User: The target is the antirestriction protein from Streptococcus.

Target sequence: MEIIATIRDLRIGQDRTVVFPVTKAKVRRLFGLAEDEELHCEIVDSNLKLIKSQDDIGLISTFAELVGAVDEDLVIAVHEVTGYTIRDFVGYGFDFDECSLLPEVTTKRDLGEYWVDAIG

Starting minibinder: QKKNHLKKAVHFSPKKGKKKNPFPPIKNFGLKIKKISFSSFLSYAFSDDEDDEDVVFEFEDGGVNHRVIVAN

Co-folded model of the target and the binder:
Amino acid sequence: MEIIATIRDLRIGQDRTVVFPVTKAKVRRLFGLAEDEELHCEIVDSNLKLIKSQDDIGLISTFAELVGAVDEDLVIAVHEVTGYTIRDFVGYGFDFDECSLLPEVTTKRDLGEYWVDAIG
Amino acid sequence: QKKNHLKKAVHFSPKKGKKKNPFPPIKNFGLKIKKISFSSFLSYAFSDDEDDEDVVFEFEDGGVNHRVIVAN
Repeated sequence: MEIIATIRDLRIGQDRTVVFPVTKAKVRRLFGLAEDEELHCEIVDSNLKLIKSQDDIGLISTFAELVGAVDEDLVIAVHEVTGYTIRDFVGYGFDFDECSLLPEVTTKRDLGEYWVDAIG
Repeated sequence: QKKNHLKKAVHFSPKKGKKKNPFPPIKNFGLKIKKISFSSFLSYAFSDDEDDEDVVFEFEDGGVNHRVIVAN
């Protein structure tokens, strides 16, 4: 999935919408800041509710790399069943290749049939 | 709400390895992890019993460790 969020510079009140991953150096350039200037910013909007206003740009960029080839529905489903934040996904090095959402499974019997038929 | 209906099921199957605990922790409060046999998992799935609680099953099948999270 693609991660898109709006970053607000808290000193000048300007917003920039970016596609992650993005470096802090690039964010500084977007706001016209010096290379060594401290960022005072927050996330004010995103395409994913998992992203919180206080999440670090570096952490969001690492998460964006982690989920770059992963379906949005799987990311949301795993978040809902595990309670993981983006920090948890990154910290554990979560491997989305090792899990599957089972959308055709709507009953206990469907689950049993899935296992017998698909996994064996 | 409905008998025998699931909101979602998520299957975790880590790559084969020597790890004793191959699954990352579940952080949702109140989820109970049941380590069961494969036959017990099938008995759950094909039973007529009414189950309305979310549950995590862990079992071995085909030499591979599985975790299945069932949300109702």

Reply: Every structure and effect discussed here is predicted, and none is measured.

User: What does K15Y/I26V/A45Y do to the binder?

Reply: It gives a large predicted loss. Originally, binder K15 forms a salt bridge with target D95, I26 rests on target T82, and A45 hydrogen-bonds to the backbone of target R109. The variant cannot be placed reliably, so the cause is unclear.

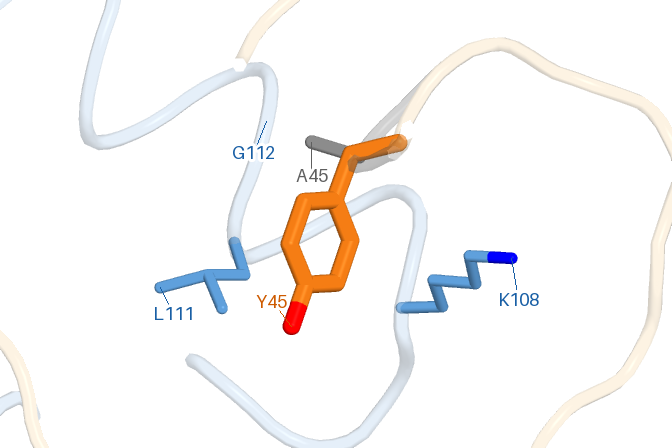
A45Y is shown near target K108, L111 and G112, with the old side chain gray, the new one orange and target residues blue. Only one of the repeated predictions is pictured each time, with dashes for its possible hydrogen bonds; the discussion ignores those that don't recur across predictions.

User: What about L31M/F46M/F59L?

Reply: The predicted effect is negative. The binder gives up two aromatic rings, F46 against target R109, G112, E113 and V116, and F59 against target W115. That may cost packing, but the new pose is uncertain.

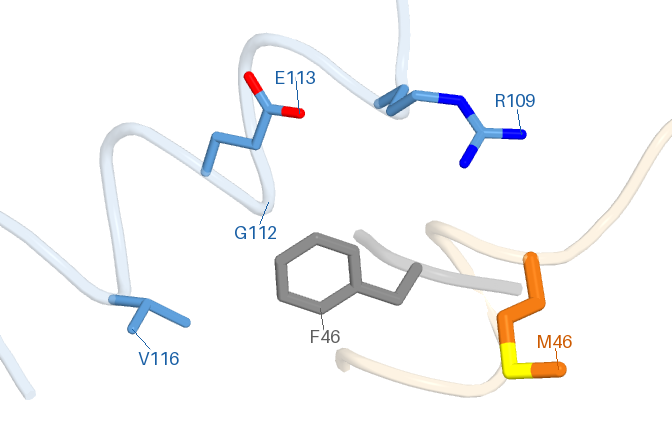
F46M is shown with target R109, G112, E113 and V116.

User: And D49N/V68I?

Reply: The prediction is essentially unchanged, so the starting design stays. Binder N49 keeps the backbone hydrogen bond to target K108, and I68 covers target L111 and W115 as valine does.

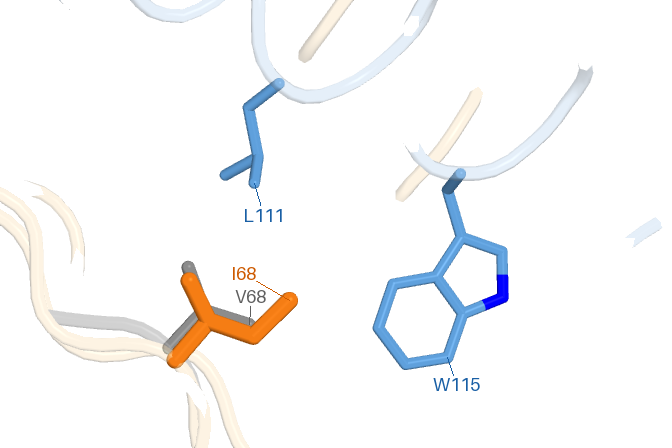
V68I appears beside target L111 and W115.

User: How does A9V fare?

Reply: It brings a predicted gain and becomes the best design so far. This residue in the binder's first strand keeps its backbone pairing with target L102, and the branched side chain now also reaches target V105. That added hydrophobic contact probably explains the gain.

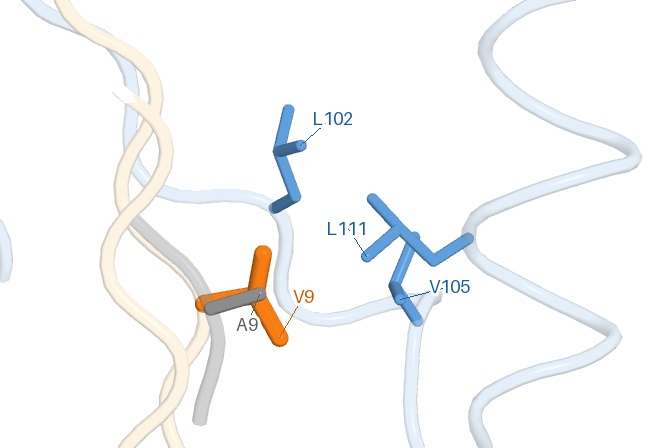
A9V is shown with target L102, V105 and L111.

User: What happens on adding H5T/D49Y/F59Y?

Reply: A large predicted loss follows. Binder Y49 loses the backbone hydrogen bond to target K108, and Y59 no longer sits steadily on target W115, while position 5 remains peripheral. Either lost contact could matter.

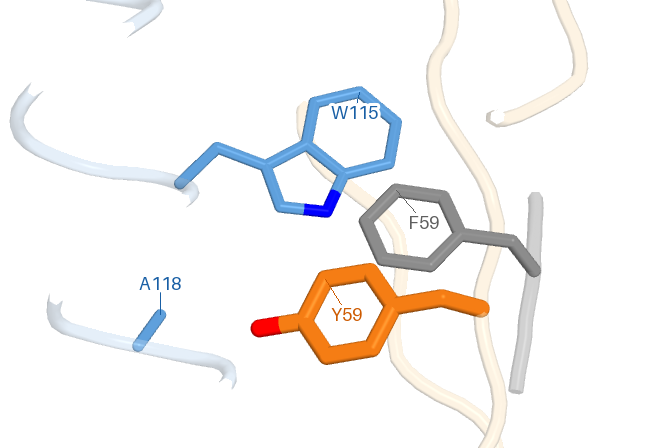
F59Y appears with target W115 and A118.

User: And H5Q?

Reply: The predicted effect is neutral, and it is not kept. Histidine and glutamine both merely graze target T106 from this binder loop, so little seems at stake.

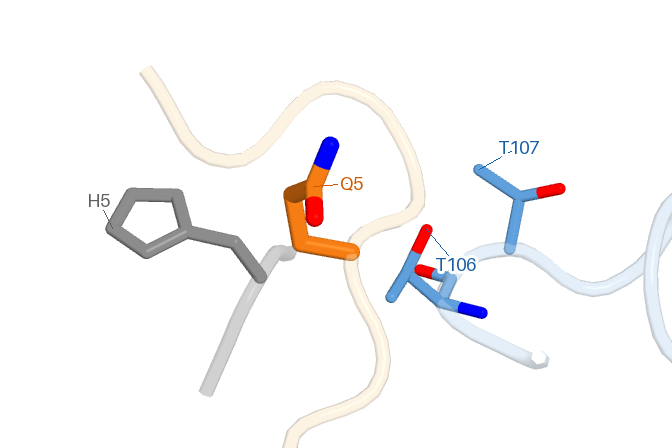
H5Q is shown near target T106 and T107, with the old binder overlaid on the new pose.

User: What does K8E/F59Y do?

Reply: It produces a predicted loss. Binder K8 forms a salt bridge with target E80, whereas E8 puts two negative charges together. Y59 still contacts target W115 here, so repulsion is a plausible cause, though not an isolated one.

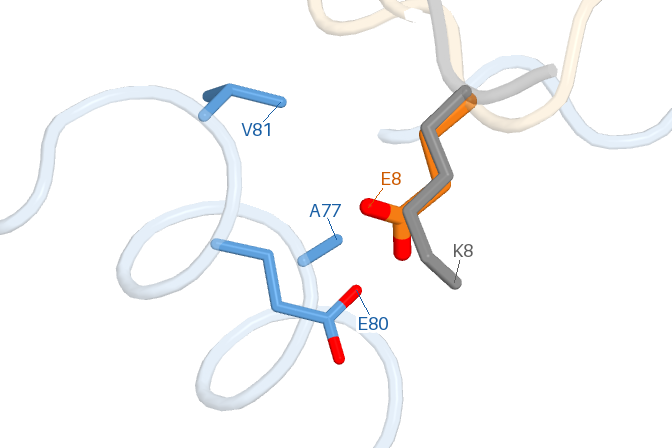
K8E is drawn with target A77, E80 and V81.

User: How about V10L/F41M?

Reply: Its predicted effect is negative. Binder L10 reaches beyond target V81 to A77, V78 and L101, but M41 in the binder's helix loses phenylalanine's contact with target L111. The salt bridge from binder K15 to target D95 also goes. The extra packing apparently does not compensate.

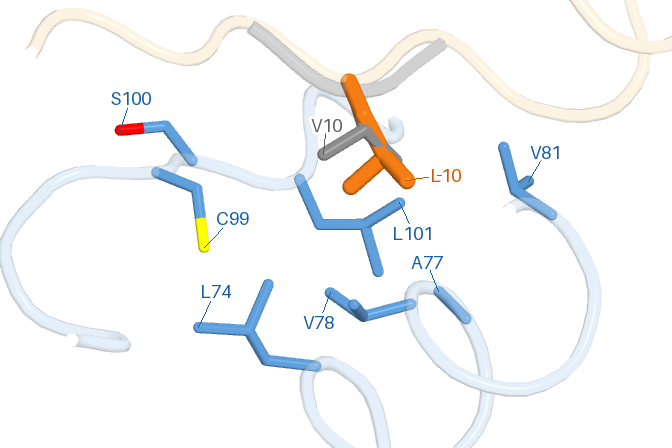
V10L appears among target A77, V78, V81 and L101.

User: And F12L/F46Y?

Reply: This is a predicted loss. Binder L12 retains target C99 but no longer reaches F94, and Y46 keeps only target G112 from the patch that F46 covers. Either reduction in packing may be responsible.

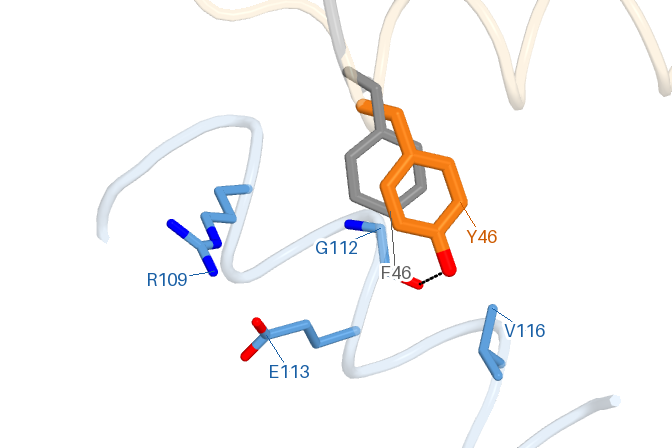
F46Y is shown with target R109, G112, E113 and V116.

User: What does I26V do alone?

Reply: It makes no appreciable predicted difference and is not kept. Valine in this binder loop meets target T82 as isoleucine does, suggesting that the earlier loss with K15Y/I26V/A45Y involves the other substitutions.

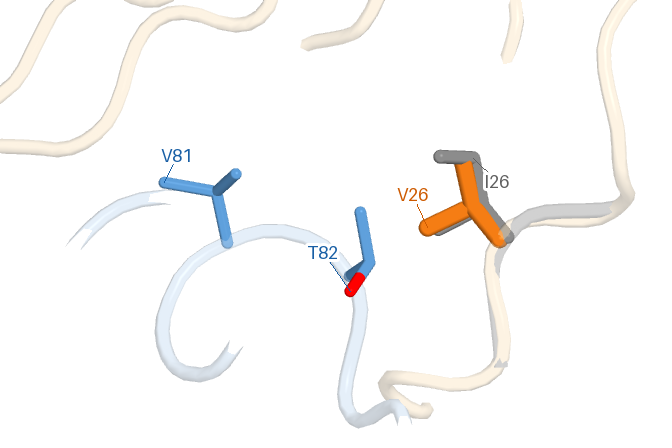
I26V appears beside target V81 and T82.

User: What about K8E/Y44P?

Reply: The predicted effect is strongly negative. No dependable pose emerges, so explanations are tentative. Binder E8 may repel target E80, while proline removes the Y44 ring that lies against target K108 and may distort the binder's helix.

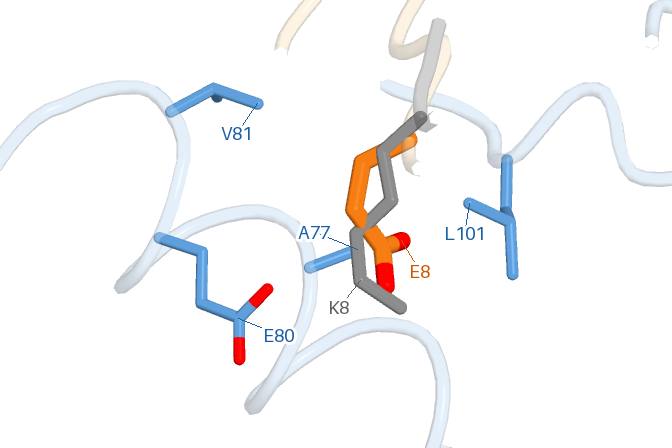
K8E is shown with target A77, E80, V81 and L101.

User: And F12I/K15R/A45D?

Reply: Together they cause a large predicted loss. Binder R15 forms salt bridges with both target D95 and D97, but I12 loses target F94, and D45 loses the backbone bond to target R109. Both aliphatic replacements of F12 miss that phenylalanine, suggesting that the ring supplies the reach.

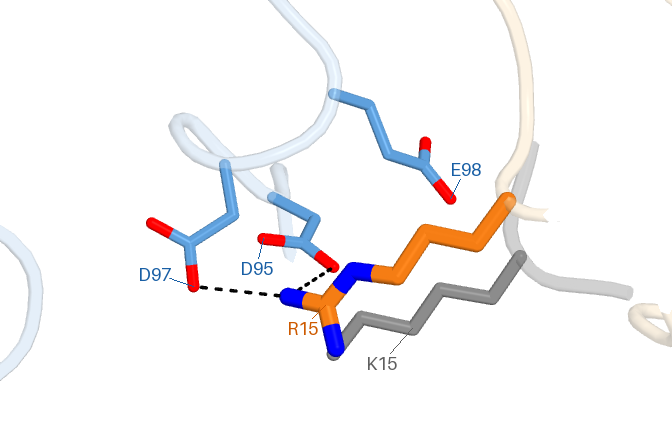
K15R is drawn with target D95, D97 and E98.

User: How does F41L fare?

Reply: The predicted loss is large. Binder F41 spans target L111 and W115, while leucine, like methionine earlier, keeps only W115. Hydrogen bonds elsewhere disappear too. As this substitution stands alone, it is good evidence that the ring helps seat the binder's helix.

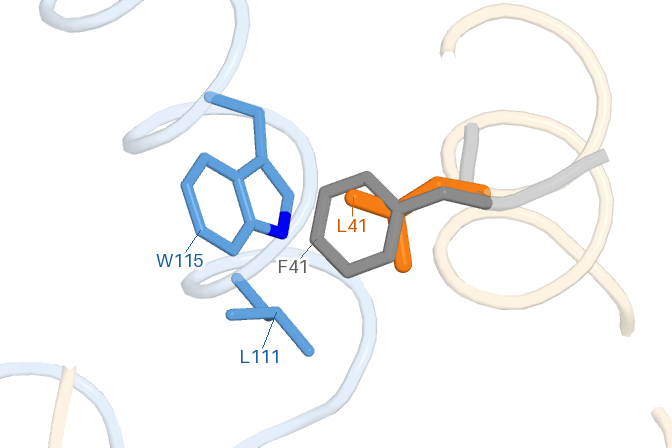
F41L appears with target L111 and W115.

User: What does L6F/L31F do?

Reply: The predicted effect is positive, and both join A9V in the best design so far. Binder L6 has no stable contact in the A9V design, whereas F6 lies against target V105 through K108 and L111 and restores a backbone bond to T106. Position 31 only brushes target V81 either way, so F6 is the likelier contributor, though neither is tested alone.

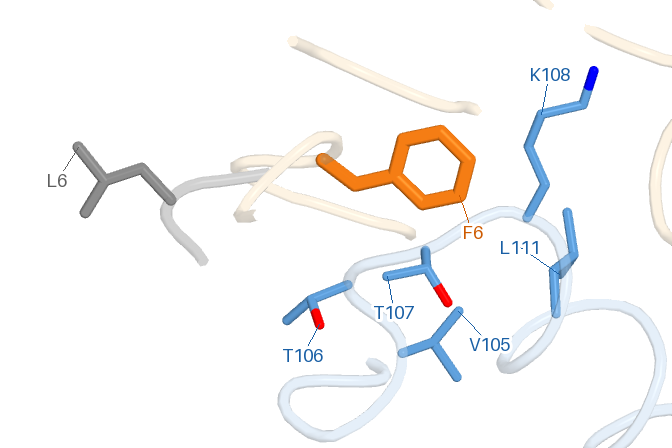
L6F is shown with target V105 through K108 and L111, with the old binder overlaid on the new pose.

User: And V55Y/N72Q?

Reply: The pair yields a predicted gain and is carried forward. Neither binder position, in the third strand or at the chain's end, holds a target contact before or after. Small shifts occur elsewhere, but the contacts do not explain the result.

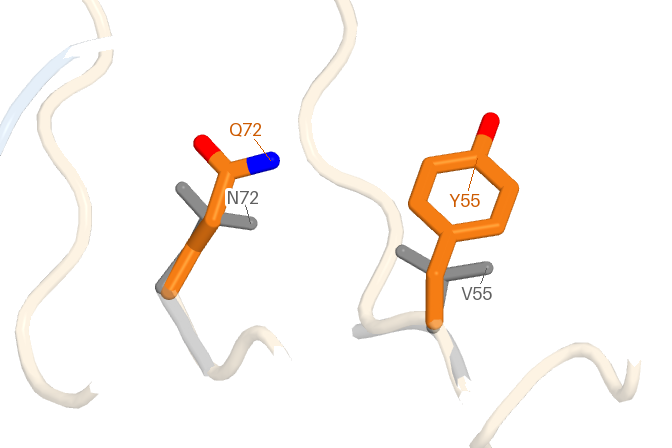
V55Y and N72Q are shown, with no target residue close enough to draw.

User: How about P14T/I26V/D61L?

Reply: This is a predicted gain, and all three enter the best design so far. Binder T14 adds a hydrogen bond to target E98, which proline hardly contacts. L61 trades aspartate's hydrogen bond to target W115 for hydrophobic packing, and V26 stays on target T82. Since I26V alone is neutral, the other two probably matter more, but their shares are unknown.

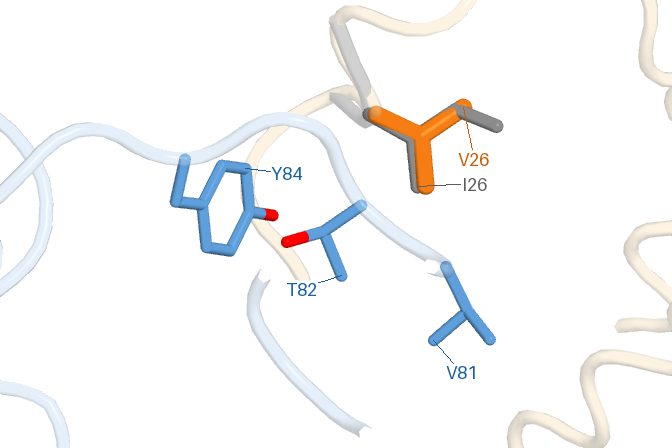
I26V is drawn with target V81, T82 and Y84.

User: What happens with N4G/L42P?

Reply: The predicted effect is strongly negative. Both binder positions go from marginal contact to none that persists. Proline may disrupt the helix carrying F41, which would fit binder Y44 losing its backbone bond to target K108, although glycine could also loosen its loop.

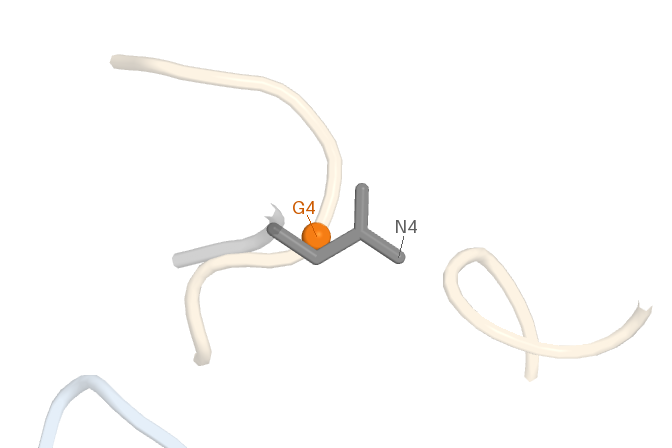
N4G is shown, with no target residue close enough to draw.

User: And V10K?

Reply: It leads to a large predicted loss. Binder V10 sits against target A77 and V81, while lysine leaves V81 and meets L101. Along the same strand, hydrogen bonds from H11 to target Y114 and from T14 to target E98 vanish. A charge probably suits this hydrophobic patch poorly.

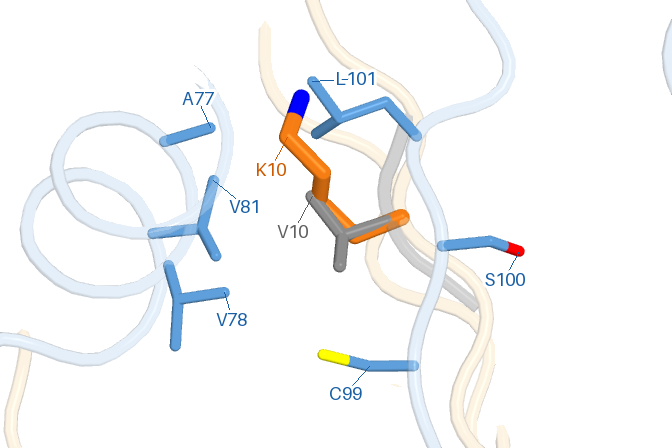
V10K appears among target A77, V78, V81 and L101.

User: What does F59D/L61F/I69A do?

Reply: The result is a large predicted loss. Binder D59 scarcely reaches target W115, although F61 keeps that contact and adds target I119, and A69 still meets target V81. Replacing a ring with a charge beside tryptophan is a plausible cause, but the substitutions cannot be separated.

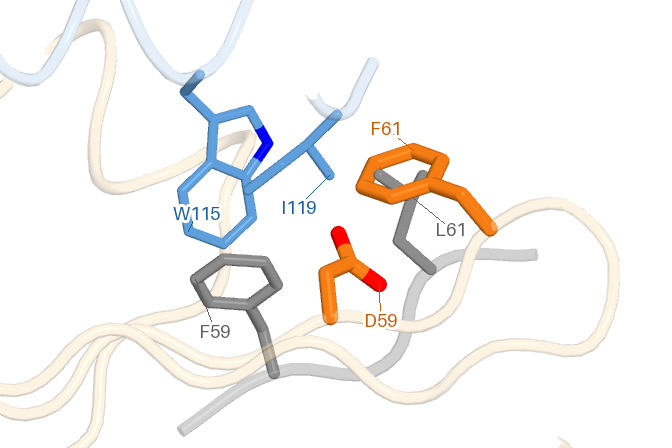
L61F and F59D are shown with target W115 and I119.

User: Which design is best overall, and what does this target want?

Reply: The best carries L6F/A9V/P14T/I26V/L31F/V55Y/D61L/N72Q, a large predicted gain over the start, with a confidently modelled interface.

Its sequence: QKKNHFKKVVHFSTKKGKKKNPFPPVKNFGFKIKKISFSSFLSYAFSDDEDDEDYVFEFELGGVNHRVIVAQ

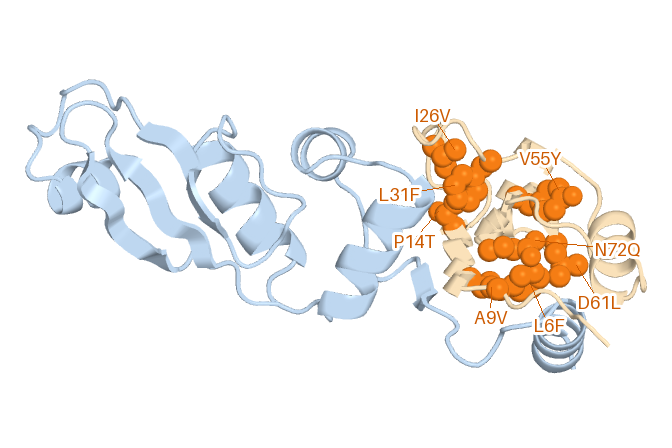
The final complex shows the target in pale blue and the binder in pale orange, with substituted side chains as orange spheres.

The predictions favor a binder strand whose positions 9, 11 and 13 pair with the backbone of target L102, S100 and E98. Valine suits position 9, beside target V105, and position 10, against target A77 and V81. Phenylalanine at 41 spans target L111 and W115. These three side-chain preferences rest on single substitutions.

Combined variants suggest, less firmly, phenylalanine at binder positions 6, 12, 46 and 59, lysine at 8 facing target E80, threonine at 14 for target E98, and leucine at 61 against target W115. The predictions disfavor a charge at binder position 10 and loss of the ring at 41, and probably also acidic residues at 8 or 59 and proline within the helix.